# Side-chain preferences of a minibinder against a bacterial YCII-related domain-containing protein

The surface that the binder covers on its target, a bacterial YCII-related domain-containing protein, is mostly helical, with smaller contributions from a strand and a loop. It mixes nonpolar side chains with polar and charged ones. The binder is a helical miniprotein of 66 residues.

Target sequence: MFVITLRFADKTRAPQFMDGHNAWIRRGFDDGVFLLVGSLKPKAGGAILAHNASAEEIEARVKDDPFVAQGIVSAEILAIAPGRTDERLAFLKG

Starting binder sequence: QLIPLSEEERAEFERSLREHEEYLGFPEFLKNPTPEVRREHEAFVANFIAAFQEQVRRQRARRAAQ

Co-folded model of the target and the binder:
Amino acid sequence: MFVITLRFADKTRAPQFMDGHNAWIRRGFDDGVFLLVGSLKPKAGGAILAHNASAEEIEARVKDDPFVAQGIVSAEILAIAPGRTDERLAFLKG
Amino acid sequence: QLIPLSEEERAEFERSLREHEEYLGFPEFLKNPTPEVRREHEAFVANFIAAFQEQVRRQRARRAAQ
């Protein structure tokens, strides 16, 4: 599984790309890849939990985010091998 | 060139601007703004106005073509 952070680098250009960014988020859920999307505090950007994809697929998907492509956010991808989980998330262990 | 907004379009502008400002954290950062934060907010608002105006122009053009 992966933790993806999208930290704001240029908030000023967000308005024209916001709809594309939201559509990108929607596709991540529709494709069964995104498990959670939330905000980094204090409003520093976004964070995504993802699974059901290779590292190469995650990297390519992140590059397709209009916010990443336009330099509105800086992306970091952390690959995680799930160790211990709550029972509700046991499916992450494979 | 800015186009005059209808009453409904102005209400949508204000609602959408507030939502974008909250998402980007401007209300919190503007409590004690640095000159950099103030300039960033001004640039954001200018870009928001431009994007919203273009959205309105496109919407009006679609209706005119129907």

Every structure described here is computed, and every outcome comes from comparing predicted complexes, with nothing measured experimentally.

Round 1. With Tyr23Phe in helix 1 and Gln55Lys in helix 3 of the binder, predicted affinity rises greatly over the starting design, which cannot be placed reliably on the target. Phe23 sits against the target's nonpolar Phe8, Met18 and Phe67, while Lys55 forms a salt bridge with target Asp19. Both pairings are chemically complementary, but their shares of the gain cannot be separated. Both mutations are carried forward.

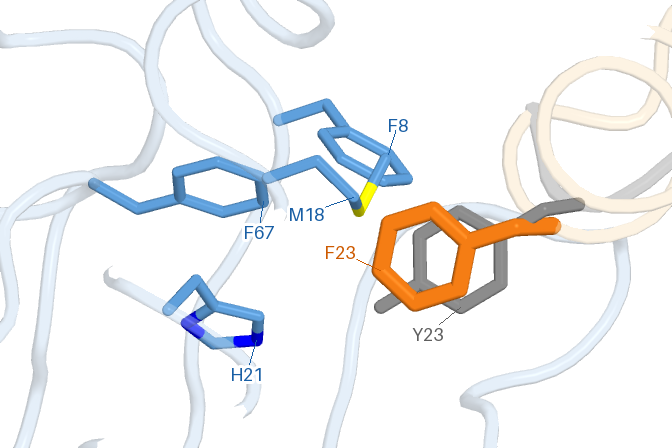
Tyr23Phe beside target Phe8, Met18, His21 and Phe67, with the old side chain in gray, the new one in orange and target residues in blue. These views use one predicted model apiece and draw its polar contacts as dashes; a bond that most other predictions lack is treated as absent in the text.

Round 2. The Gly25Glu and Phe48Ile double mutant looks like a large step backward in the prediction. Binder Gly25 lies in a loop and grazes target Lys43, and Phe48 in helix 3 rests on target Pro15. The mutant has no dependable binding geometry, so its contacts are unknown. The loop may need glycine's flexibility, or isoleucine may cover the proline less well than an aromatic ring does. Neither mutation is kept.

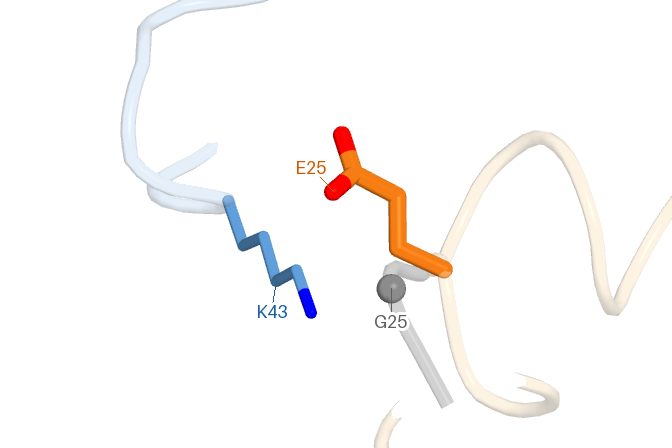
Gly25Glu shown with target Lys43.

Round 3. The Leu24Trp change seems to hurt predicted binding severely. Leu24, in binder helix 1, nestles among target Phe8, Lys11 and Ala14 and makes a backbone hydrogen bond to Lys11. With tryptophan, no convincing complex emerges. This suggests that the space suits a branched aliphatic side chain and cannot take the much larger indole, and leucine stays.

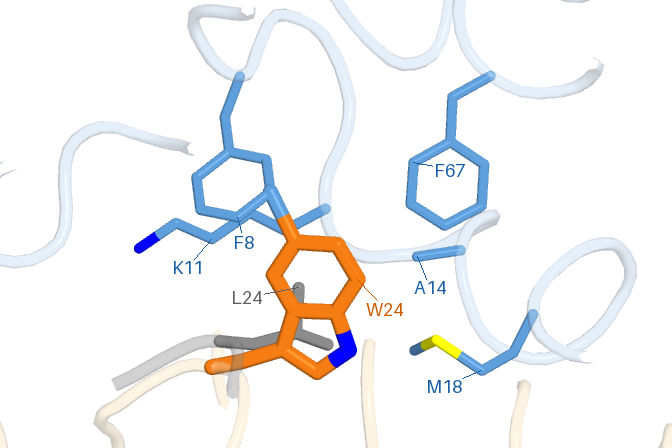
Leu24Trp among target Phe8, Lys11, Ala14, Met18 and Phe67.

Round 4. With Glu22His and Leu24Ala, both in helix 1, modelled binding weakens sharply. Binder Glu22 makes a backbone hydrogen bond to target Lys43, and its negative charge may also suit that lysine. Alanine at position 24 removes most of the side chain that meets target Phe8, Lys11 and Ala14. Either loss could explain why the binder's placement becomes uncertain, and the pair is discarded.

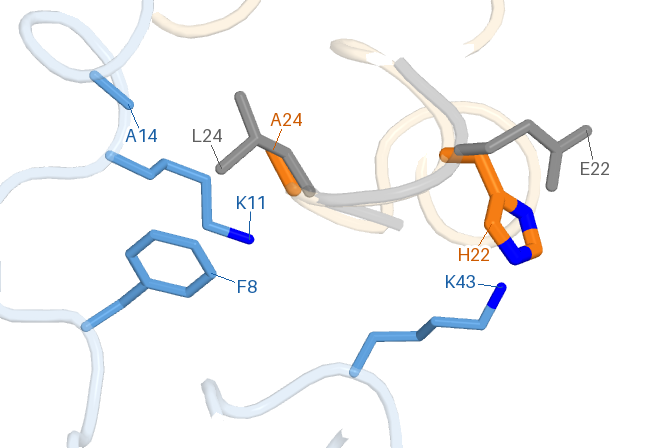
Leu24Ala and Glu22His with target Phe8, Lys11, Ala14 and Lys43.

Round 5. For the variant carrying His20Ile and Phe29Ile, predicted affinity roughly matches the best design so far. In helix 1, Ile20 keeps the histidine's contacts with target Pro15 and Met18 and adds Ala14. In helix 2, position 29 trades packing against target Lys43 for a glancing contact with Lys11, on which binder Phe26 now also rests. The rearrangement brings no net benefit and is not adopted.

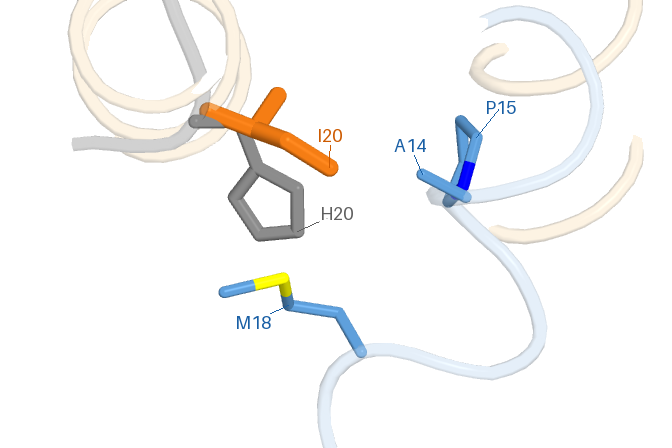
His20Ile beside target Ala14, Pro15 and Met18.

Round 6. The Phe29Leu mutant looks like an improvement in the prediction. The binder's phenylalanine lies against target Lys43, whereas leucine only brushes target Lys11, so the direct contacts do not explain the gain. One possibility is that the smaller side chain lets helix 2 settle more comfortably. Leu29 joins Phe23 and Lys55 in the best design so far.

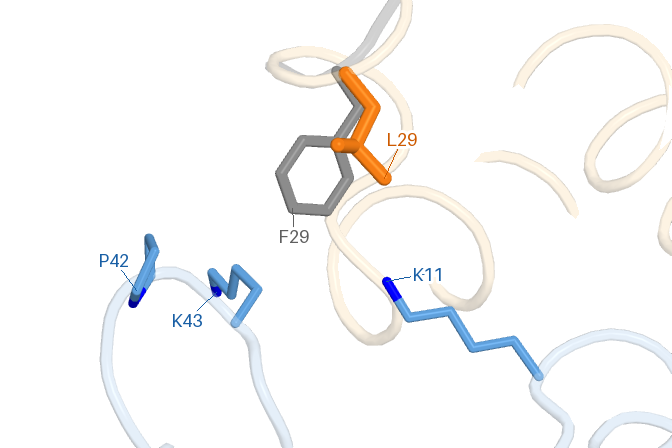
Phe29Leu near target Lys11, Pro42 and Lys43.

Round 7. Together, Leu24Gln and Lys55Asn seem to hurt computed binding badly. Glutamine brings a polar amide to the position facing target Phe8, Lys11 and Ala14, and the short, neutral asparagine cannot form a salt bridge with target Asp19. The resulting complex is too uncertain to interpret. Either mutation could be responsible, and both are dropped.

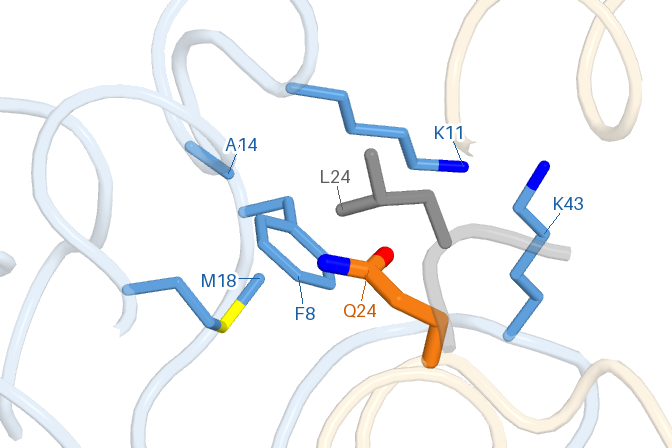
Leu24Gln with target Phe8, Lys11, Ala14, Met18 and Lys43.

Round 8. With His20Phe, Phe26Asp and Ala51Tyr, predicted binding weakens greatly. Binder His20 meets target Pro15 and Met18, and Ala51 in helix 3 touches the same proline, so larger rings at these positions may crowd it. Aspartate also puts a charge in helix 2, where nonpolar Phe26 skims target Lys11. No trustworthy arrangement remains to distinguish these explanations, and none of the mutations is retained.

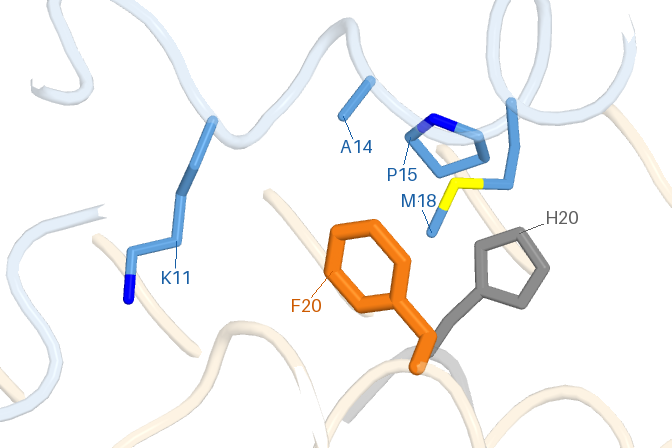
His20Phe beside target Lys11, Ala14, Pro15 and Met18.

Round 9. Leu29Val on the binder leaves predicted affinity about level with the best design so far. Leucine's marginal contact with target Lys11 disappears, and valine makes no consistent contact in its place. Position 29 therefore appears not to need to touch the target at all. As valine offers no advantage, Leu29 remains.

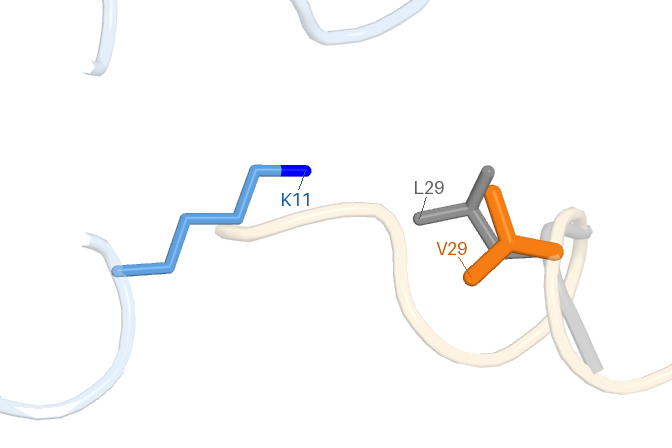
Leu29Val shown with target Lys11.

Round 10. The mutant combining Glu40His and Ala43Leu in helix 3 looks like a step backward in the model. Binder Glu40 only skirts target Lys11 and Thr12, whereas histidine presses on Thr12, as position 43 does before and after mutation. Elsewhere, binder His20 loses target Pro15, binder Phe23 loses target Phe67, and binder Asn47 loses target Thr12. Added bulk may lever the binder away from these contacts, and the pair is set aside.

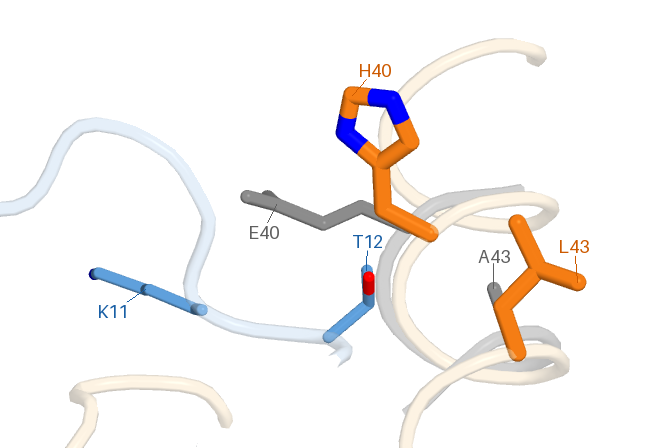
Glu40His and Ala43Leu beside target Lys11 and Thr12.

Round 11. The Phe26Asn and Glu40Asp changes seem to hurt predicted binding greatly. Both original binder residues touch the target only lightly, Phe26 at Lys11 and Glu40 at Lys11 and Thr12, yet the mutant has no well-defined position on it. Such faint contacts hardly account for the result, although Phe26 might also support the binder's own fold. Neither change is kept.

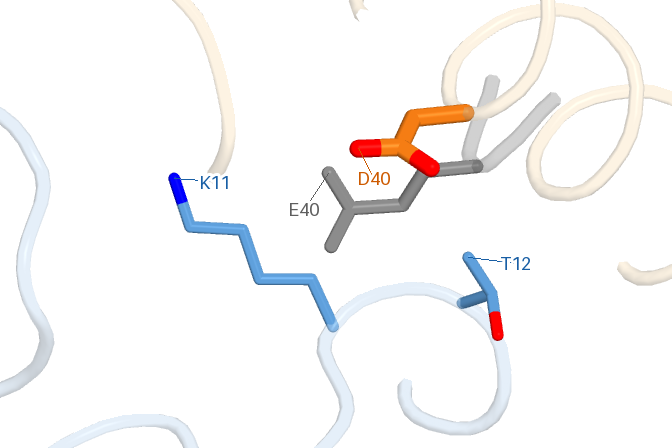
Glu40Asp near target Lys11 and Thr12.

Round 12. With Phe44Trp in helix 3, computed binding becomes much weaker. Tryptophan keeps the phenylalanine's contact with target Pro15 and also reaches Thr12, but binder His20 parts from Pro15 and binder Asn47 from Thr12. The larger ring apparently gains its contact at the expense of the surrounding fit, and Phe44 stays.

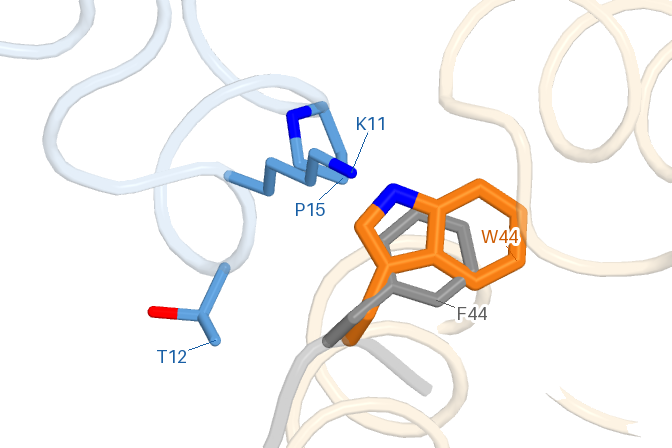
Phe44Trp with target Lys11, Thr12 and Pro15.

Round 13. For the Glu40Thr variant, predicted affinity decreases relative to the best design so far. The binder's threonine lies against target Thr12, where glutamate only grazes Lys11 and Thr12. Closer packing is thus no guarantee of improvement. The long, negatively charged glutamate may offer a loose attraction to target Lys11 that threonine cannot, and it is retained.

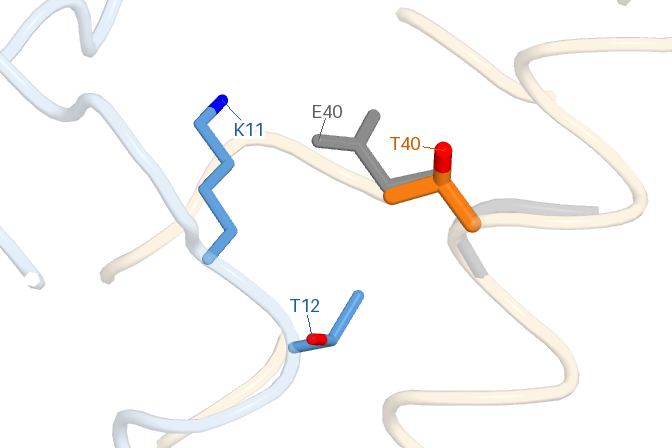
Glu40Thr beside target Lys11 and Thr12.

Round 14. The Phe23Ser and Glu40Asp mutant looks like a major setback in the prediction. Serine gives up the ring's contacts with target Phe8, Met18 and Phe67 and merely brushes Lys43. Asp40 settles on target Thr12, while binder His20 and Asn47 lose target Pro15 and Thr12, respectively. Uncovering the nonpolar patch is a plausible cause, but Glu40Asp is not tested alone and may contribute. Both are rejected.

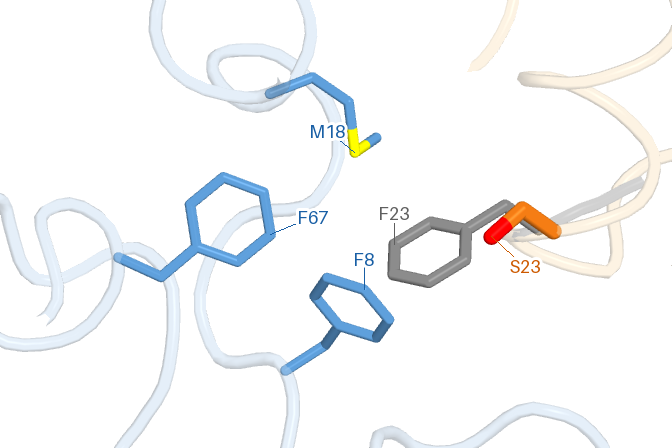
Phe23Ser with target Phe8, Met18 and Phe67.

Round 15. The combination of His20Gln, Phe23Tyr and Gln59Arg seems to help predicted binding. Gln20 keeps target Met18 but no longer meets Pro15. Tyr23, the starting residue, still covers target Phe8 and Met18 and exchanges the Phe67 contact for a hydrogen bond to target His21, a natural partner for its hydroxyl. Position 59 in helix 3 has no lasting target contact with either residue. The hydrogen bond may explain the gain, though no variant isolates it, and all three mutations are carried forward.

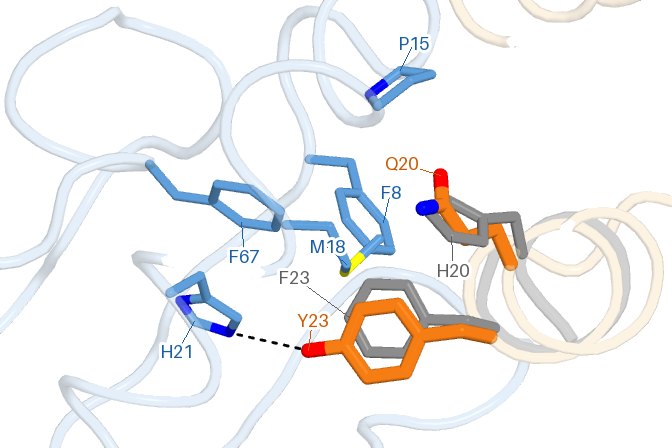
Phe23Tyr and His20Gln among target Phe8, Pro15, Met18, His21 and Phe67.

Round 16. With Phe44His, modelled binding weakens drastically. Histidine rests on target Pro15 just as phenylalanine does, so the contacts alone do not explain the loss. Taken with the tryptophan result, it suggests that this binder position needs both the size and the nonpolar character of a phenyl ring. Phe44 is kept.

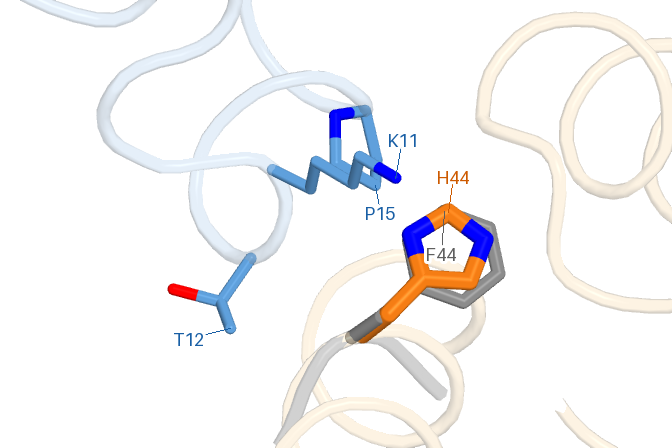
Phe44His beside target Lys11, Thr12 and Pro15.

The best design overall is that of round 15, which differs from the start by His20Gln, Phe29Leu, Gln55Lys and Gln59Arg. It ranks far above the starting design, and its interface is predicted with confidence.

Final binder sequence: QLIPLSEEERAEFERSLREQEEYLGFPELLKNPTPEVRREHEAFVANFIAAFQEKVRRRRARRAAQ

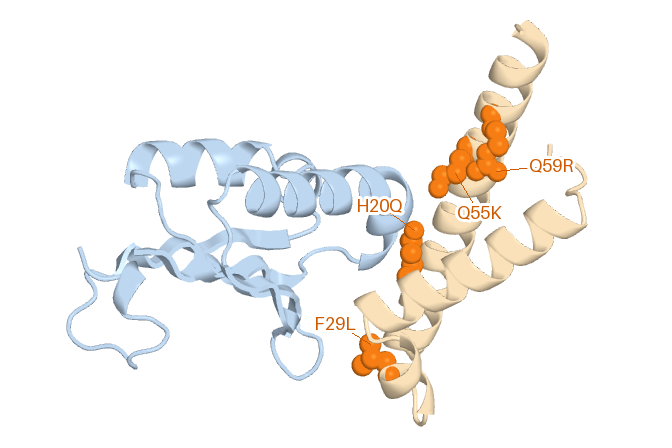
The whole final complex, with the target in pale blue, the binder in pale orange and side chains that differ from the start as orange spheres.

The predictions favor a binder that holds this surface mainly through helices 1 and 3. In helix 1, position 23 calls for an aromatic ring over target Phe8 and Met18, with tyrosine also able to hydrogen bond to His21. Leu24 fits against target Phe8, Lys11 and Ala14, and every variant with a larger, smaller or more polar residue there fares far worse, although only tryptophan is tested alone. Position 20, beside target Met18, appears more tolerant.

In helix 3, the favored arrangement surrounds target Pro15 with binder Phe44, Asn47, Phe48 and a small Ala51. Asn47 also hydrogen bonds to the backbone of target Thr12, Ala43 lies against that threonine, and Lys55 supplies a positive charge for target Asp19. At the margins, the predictions favor binder Phe26 against target Lys11, glutamate at position 40 and a modest aliphatic residue at position 29. They argue against adding bulk around target Thr12 and Pro15, and against replacing the binder's nonpolar contact residues with small or strongly polar ones.